# Editing a minibinder against a Rhododendron pectinesterase inhibitor domain-containing protein

The target is a pectinesterase inhibitor domain-containing protein from Rhododendron.

Target sequence: MVYSFKIYSSLLVSLVPWFLFISLSDARPNRKPTTTLINQICSQAQNSSLCLQVLESDPRSARADLRGLGKISIDIARKDAKQTSNLIASLLKEATNSSLKGQYDVCAELYGGAIDDLNGAGQILNKKVLSPFDISTVRIKASAAFDGPVTCEDGFDEGPANEPSKLKEANKKFKDLCHIVLVIGASLKSG

Starting binder sequence: SSIFDEIFDELLTDDNPEFREEVKLLRPYFRERLAKSDGSPRSRRALRKRLDYAIERLRPIFL

Predicted structure:
Amino acid sequence: MVYSFKIYSSLLVSLVPWFLFISLSDARPNRKPTTTLINQICSQAQNSSLCLQVLESDPRSARADLRGLGKISIDIARKDAKQTSNLIASLLKEATNSSLKGQYDVCAELYGGAIDDLNGAGQILNKKVLSPFDISTVRIKASAAFDGPVTCEDGFDEGPANEPSKLKEANKKFKDLCHIVLVIGASLKSG
Amino acid sequence: SSIFDEIFDELLTDDNPEFREEVKLLRPYFRERLAKSDGSPRSRRALRKRLDYAIERLRPIFL
Repeated sequence: MVYSFKIYSSLLVSLVPWFLFISLSDARPNRKPTTTLINQICSQAQNSSLCLQVLESDPRSARADLRGLGKISIDIARKDAKQTSNLIASLLKEATNSSLKGQYDVCAELYGGAIDDLNGAGQILNKKVLSPFDISTVRIKASAAFDGPVTCEDGFDEGPANEPSKLKEANKKFKDLCHIVLVIGASLKSG
Repeated sequence: SSIFDEIFDELLTDDNPEFREEVKLLRPYFRERLAKSDGSPRSRRALRKRLDYAIERLRPIFL
């Protein structure tokens, strides 16, 4: 009576450390939060395979929380945007007519704005405590960055010139990377 | 001045106070982008499309 009852009752009620060890039933860090978190984020992304590829392959993701994954995704998107900006600059040098140059100029402006937005969002995520205003601002900046490649492509749909395949591929990738940032921003909570 | 101000004035009459607070954050962002624009019709059309996308994404959250 006293032996078995005391052991089970005490473990259930009073021993948080033992329940933490029992909760780690797979013998790994409690709540494998990063792997589960990446899957939750990427299931909501427009390009889930790209999302998994970039977040799982990044060594900084191994122990990142949601805010950490936000910073990582921003950094990945920002670096990709810089590569696309360089592509647009090369396309401007090669442009053969004024309509095509005009479209590339707008795309360059949009990518400059997207880089600024991602930098600003990343700086906000570096704060110790995020206010509701900070979270709304991150969401606005992520949304604006996402709209950059969309707006760049829309310009080609309205004009006579066809979008180069390299730019189309770059726009799609950057859009999909920005969508990861949007998904993470939507999940952020103040604190 | 212009069409952006008219759009934001109308958005700020929405019945939902949470929607209005988000619109208040969007207005200064687009005002800054408009000020940094080269003023070309192409740049202004692109900025208008970005505003339309931002509203399209924001509105369903608050219905």

Every structure here is computed, and every statement about binding comes from a predicted score for the interface rather than a measurement.

## Histidine in place of Ser37

The first mutant, with histidine in place of Ser37 in a binder loop, ranks lower than the starting design, our initial template. The serine only grazes the target's Glu109, and the histidine finds no lasting partner. The binder shifts, gaining a salt bridge from Glu22 to the target's Arg139 but loosening the packing of its Leu25 and Tyr29. The cost probably lies in that shift.

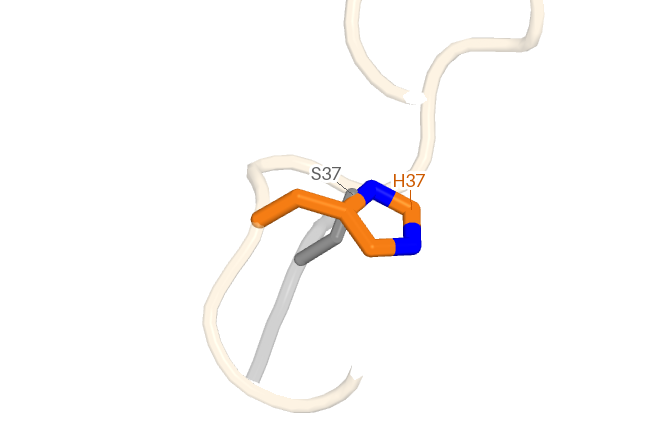
Histidine in place of Ser37, with the old side chain gray and the new one orange; target residues, blue in these close-ups, are too distant to appear. The close-ups each come from a single predicted structure, whose polar contacts are dashed; the discussion ignores those that don't recur across predictions.

## Isoleucine in place of Tyr29

With isoleucine in place of Tyr29, on the binder's second helix, predicted affinity decreases. The tyrosine lies against the target's Asp117 and Ala144 and hydrogen bonds to the aspartate. Isoleucine is shorter and has no hydroxyl, which may be why this mutant cannot be placed reliably on the target.

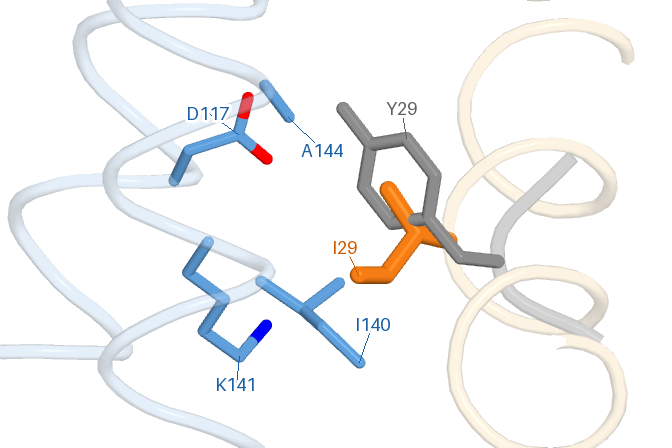
Isoleucine in place of Tyr29, with the target's Asp117, Ile140, Lys141 and Ala144.

## Tyrosine in place of Arg33, lysine in place of Arg50

A mutant carrying tyrosine in place of Arg33 and lysine in place of Arg50 is expected to be a much weaker binder. In the template, both arginines pair with the target's Asp117. Arg33 also hydrogen bonds to the target backbone at Gly113, and Arg50, from the third helix, does so at Ala144. Tyrosine drops the charge, while lysine keeps it with fewer hydrogen-bond donors. No dependable binding mode emerges, and either edit could contribute.

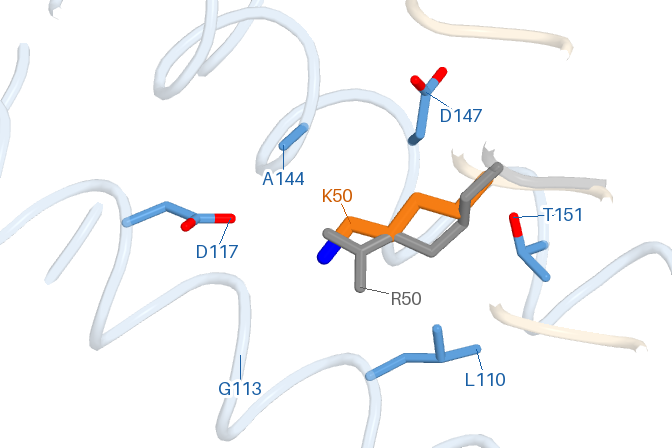
Lysine in place of Arg50, near the target's Leu110, Asp117, Ala144, Asp147 and Thr151.

## Asparagine in place of Glu22, histidine in place of Arg57

Asparagine in place of Glu22, together with histidine in place of Arg57, ranks far lower. The template's Glu22 hydrogen bonds to the target's Ser136, and its Arg57 engages the target's Ser143 and Asp147. A short, mostly neutral histidine would struggle to keep the salt bridge to that aspartate, but the mutant's position is uncertain and the edits cannot be separated.

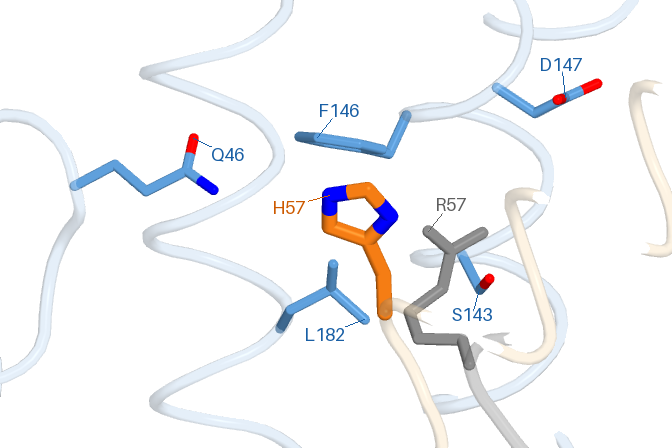
Histidine in place of Arg57, with the target's Ser143, Phe146 and Asp147.

## Arginine in place of Tyr53

Putting arginine in place of Tyr53 greatly increases predicted affinity. From the third helix, the tyrosine rests on the target's Asp147 and Val150 and hydrogen bonds to Asp154. Arginine keeps the valine contact, forms salt bridges with both aspartates and hydrogen bonds to the target's Thr151. The binder's Arg50 also switches its salt bridge from Asp117 to Asp147. A positive charge between two carboxylates seems to suit this patch much better than a neutral ring. This mutant becomes the template.

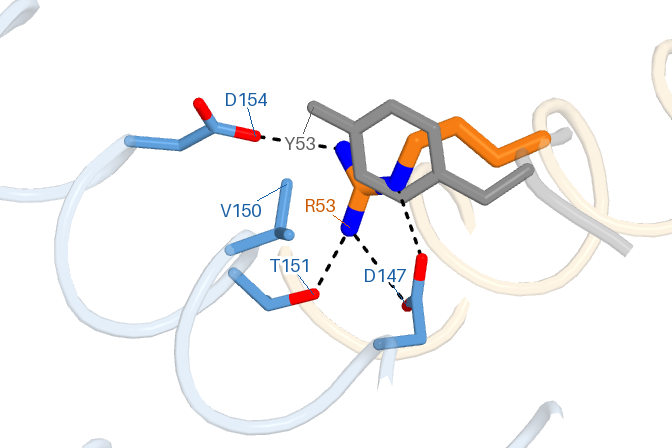
Arginine in place of Tyr53, among the target's Asp147, Val150, Thr151 and Asp154.

## Tyrosine in place of Arg33

Tyrosine in place of Arg33, now as a single edit, is inferior by the score. In this template the arginine pairs with the target's Asp116. The tyrosine instead leans on the target's Ile140, with the binder sitting in a different orientation. The salt bridge may help to hold the second helix in register.

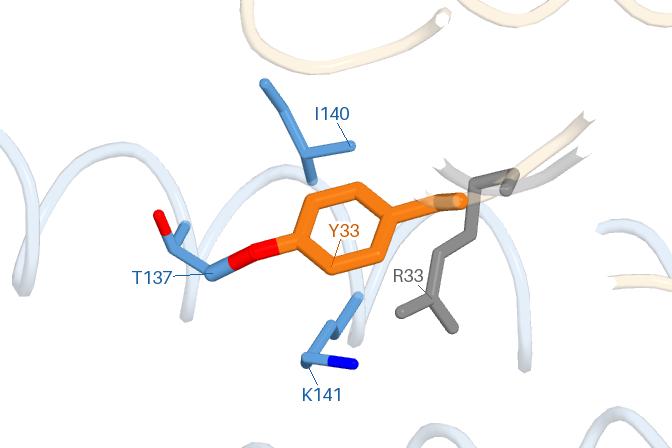
Tyrosine in place of Arg33, with the old binder laid onto the new pose and the target's Thr137, Ile140 and Lys141 drawn.

## Isoleucine in place of Leu25, tyrosine in place of Arg42

For isoleucine in place of Leu25 combined with tyrosine in place of Arg42, the predicted effect is strongly negative. Leu25, on the second helix, touches the target's Phe133 and Ile140. Arg42, on the third, stretches over the target's Gly102, Gln103 and Val106 and hydrogen bonds to Ser99. The mutant has no well-defined placement, and this pair alone cannot tell us which site suffers.

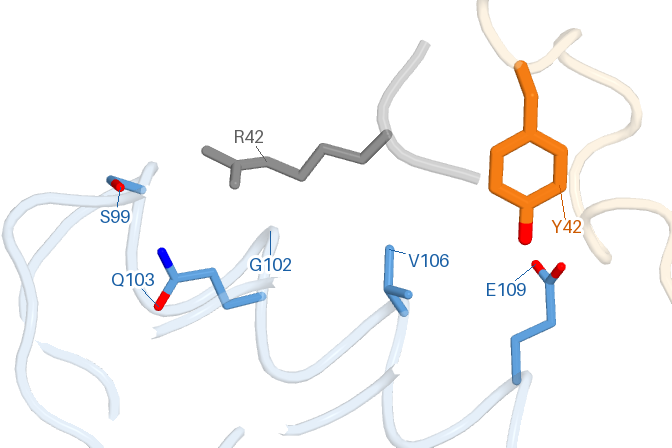
Tyrosine in place of Arg42, laid onto the earlier pose beside the target's Ser99, Gly102, Gln103 and Val106.

## Phenylalanine in place of Leu25

The mutant with phenylalanine in place of Leu25 ranks much lower. Leucine's contacts with the target's Phe133 and Ile140 are hydrophobic, yet the larger hydrophobic residue leaves no trustworthy complex. A rigid ring is plausibly too bulky for this spot.

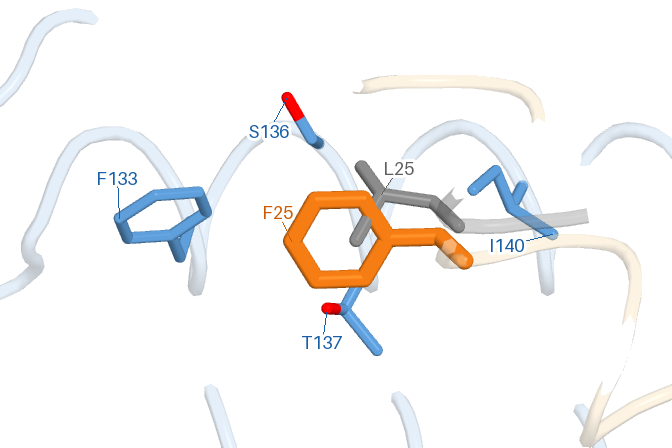
Phenylalanine in place of Leu25, with the target's Phe133, Ser136, Thr137 and Ile140.

## Proline in place of Leu26, glutamate in place of Lys36

Predicted affinity decreases sharply with proline in place of Leu26 and glutamate in place of Lys36, both on the second helix. Proline still touches the target's Ile140, as leucine did, but tends to distort a helix. Glutamate reverses the charge that paired with the target's Asp116 and holds no steady contact. The binder shifts, and its Leu25 comes away from Ile140. Either edit could be responsible.

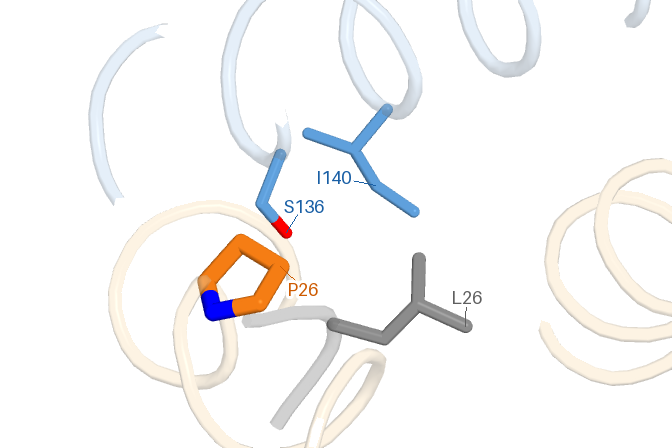
Proline in place of Leu26, with the old binder laid onto the new pose near the target's Ser136 and Ile140.

## Methionine in place of Leu25, tyrosine in place of Arg50

With methionine in place of Leu25 and tyrosine in place of Arg50, the mutant is far inferior by the score. Methionine brings a more flexible chain to the hydrophobic patch. Tyrosine cannot reproduce the arginine's salt bridge to the target's Asp147. The modelled complex is too uncertain to show which matters more.

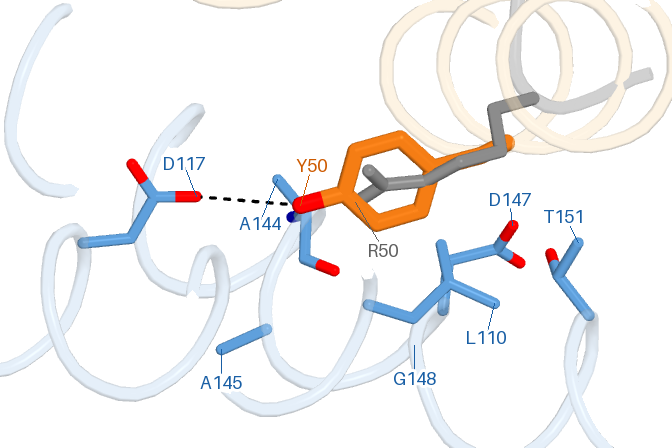
Tyrosine in place of Arg50, near the target's Leu110, Asp117, Ala144, Asp147 and Thr151.

## Isoleucine in place of Leu25

On its own, isoleucine in place of Leu25 is expected to make a stronger binder. It keeps leucine's contacts with the target's Phe133 and Ile140 and adds Ser136 and Thr137. The two side chains are the same size, so branching nearer the backbone apparently fits this surface better. The result also points to tyrosine in place of Arg42 as the harmful edit in the earlier pair. The isoleucine joins Arg53 in the template.

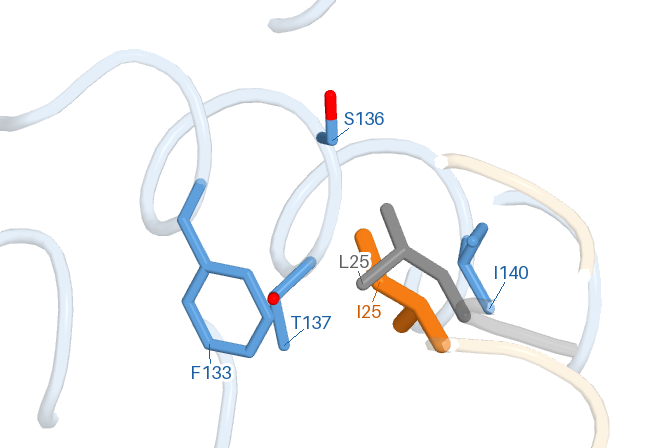
Isoleucine in place of Leu25, against the target's Phe133, Ser136, Thr137 and Ile140.

## Histidine in place of Arg33

Histidine in place of Arg33 ranks far lower. The salt bridge to the target's Asp116 gives way to a hydrogen bond with the target's Lys141. The binder shifts, and its Tyr29 loses hold of the target's Asp117. As with tyrosine here, a ring seems a poor substitute for a long, positively charged side chain.

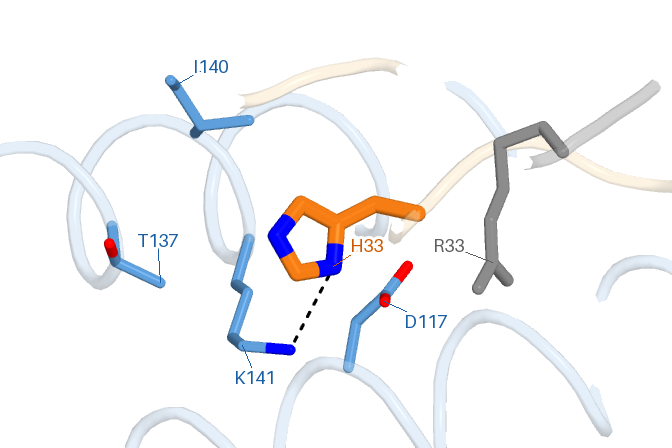
Histidine in place of Arg33, with the old binder laid onto the new pose and the target's Asp117, Thr137, Ile140 and Lys141 drawn.

## Histidine in place of Asp38

The predicted effect of histidine in place of Asp38 is large and negative. This loop aspartate sits near the like charge of the target's Glu109, while its backbone hydrogen bonds to that residue. Removing the repulsion might seem helpful, yet the mutant finds no convincing placement. The contacts do not explain this, though the aspartate may help shape the loop.

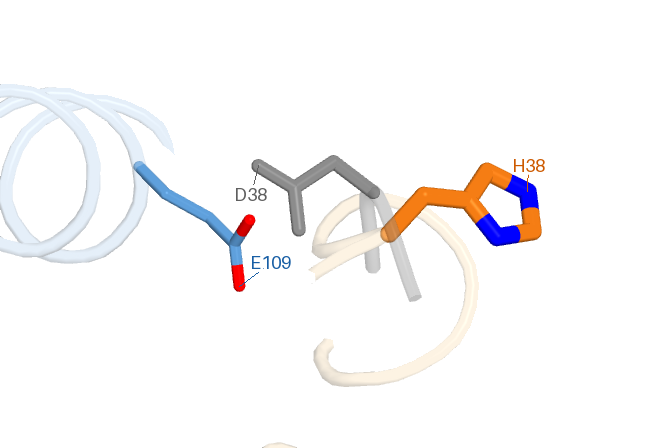
Histidine in place of Asp38, laid onto the earlier pose beside the target's Glu109.

## Asparagine in place of Glu22, arginine in place of Lys49

Predicted affinity increases with asparagine in place of Glu22 and arginine in place of Lys49. Position 22 trades its hydrogen bond to the target's Ser136 for contact with Ile140. On the third helix, arginine keeps lysine's salt bridge to the target's Glu158 and also lies along that residue and Asp154. Both edits make the binder more positive toward an acidic face, and neither can take sole credit. Since Asn22 is tolerated here, histidine in place of Arg57 looks the likelier problem in the earlier pair. Both new residues enter the template.

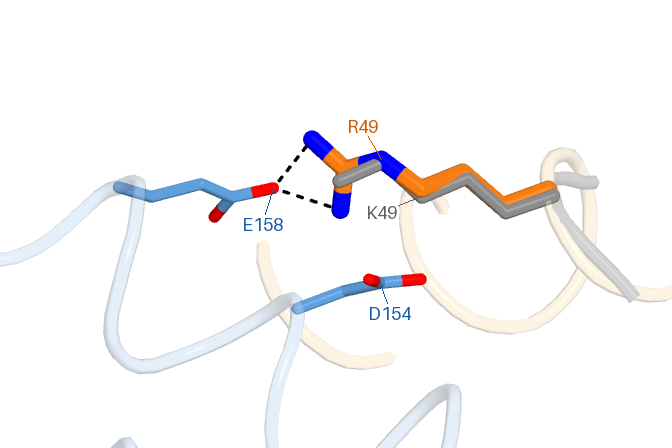
Arginine in place of Lys49, with the target's Asp154 and Glu158.

## Arginine in place of Lys36, phenylalanine in place of Arg50

A mutant with arginine in place of Lys36 and phenylalanine in place of Arg50 is expected to be a far weaker binder. Position 36 keeps its salt bridge to the target's Asp116. Phenylalanine touches the target's Ala144 and Asp147, but gives up arginine's hydrogen bond to the first, its salt bridge to the second and its contacts with Leu110 and Thr151. The binder's Arg53 also loses its salt bridge to Asp147, which may leave that carboxylate poorly compensated beside a nonpolar ring.

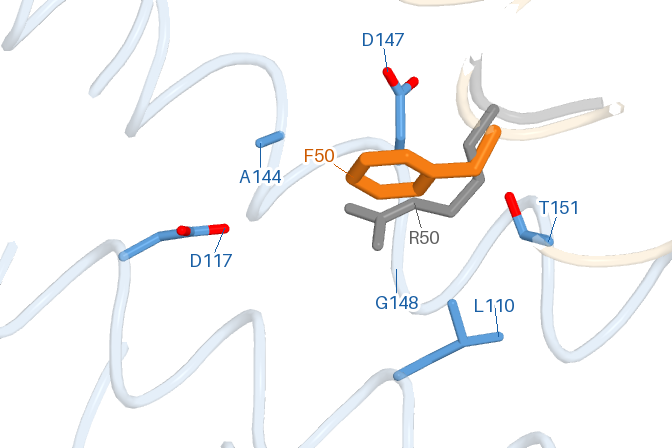
Phenylalanine in place of Arg50, near the target's Leu110, Ala144, Asp147 and Thr151.

## Tyrosine in place of Arg53

Tyrosine in place of Arg53, which restores the starting residue, is much inferior by the score. It removes the charge that paired with the target's Asp147 and Asp154, and the complex is no longer predicted with confidence. The other retained edits evidently cannot make up for this arginine.

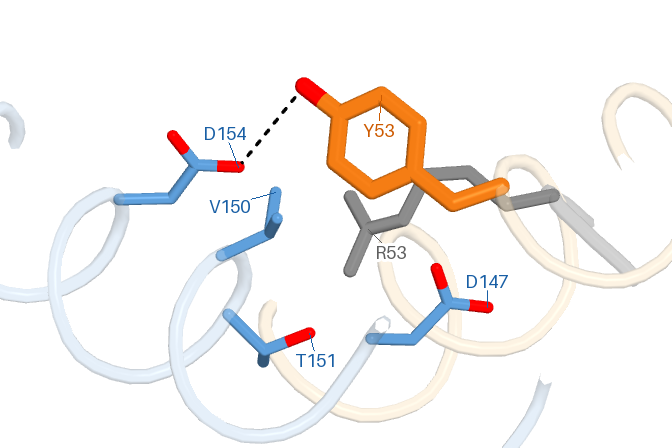
Tyrosine in place of Arg53, with the target's Asp147, Val150, Thr151 and Asp154.

## Arginine in place of Lys36

With only arginine in place of Lys36, predicted affinity is essentially unchanged. Either residue pairs with the target's Asp116, although the binder's Arg33 now moves over to the target's Asp117 and the backbone of Gly113. This neutral result implicates phenylalanine in place of Arg50 in the earlier pair. The template keeps its lysine.

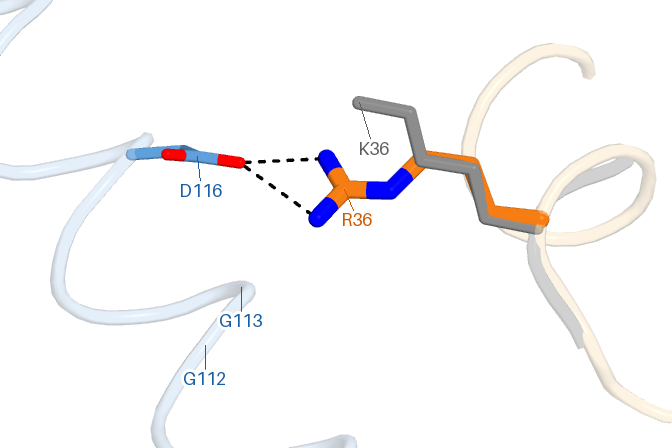
Arginine in place of Lys36, beside the target's Gly112, Gly113 and Asp116.

## The final design

The best design carries Asn22, Ile25, Arg49 and Arg53. It ranks far higher than the start, and its interface is predicted with confidence.

Final binder sequence: SSIFDEIFDELLTDDNPEFRENVKILRPYFRERLAKSDGSPRSRRALRRRLDRAIERLRPIFL

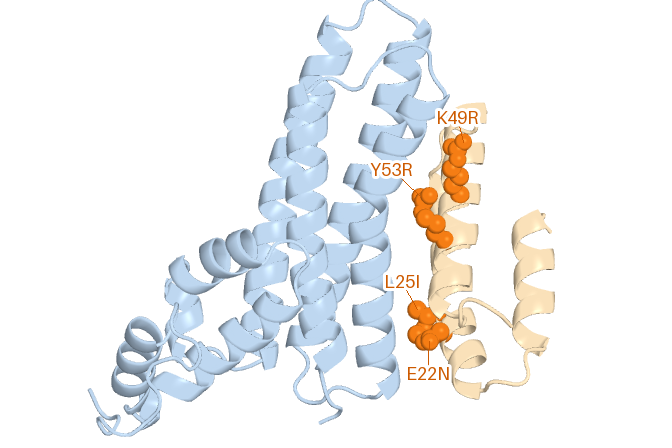
The final complex, with the target pale blue, the binder pale orange and the side chains that differ from the start as orange spheres.

## What this target wants from a binder

The predictions favor long, positively charged side chains facing the target's acidic helices. The clearest case is the binder's Arg53, between the target's Asp147 and Asp154. Arg50 and Arg57 join it at Asp147, while Arg45 and Arg49 reach the target's Glu158. Near the target's Asp116, the binder does best with arginine at position 33 and either lysine or arginine at 36.

At the hydrophobic patch around the target's Phe133 and Ile140, the predictions favor a compact aliphatic fit, with isoleucine at binder position 25 and Leu26 and Asn22 alongside. They also favor keeping the binder's Tyr29 for its ring and its hydrogen bond to the target's Asp117, and Arg42 for its reach to the target's Ser99.

They argue against replacing interface arginines with aromatic residues or histidine, putting phenylalanine at position 25, and putting histidine at loop positions 37 or 38. Proline at 26 and an acid at 36 are also suspect, although they were only tried together.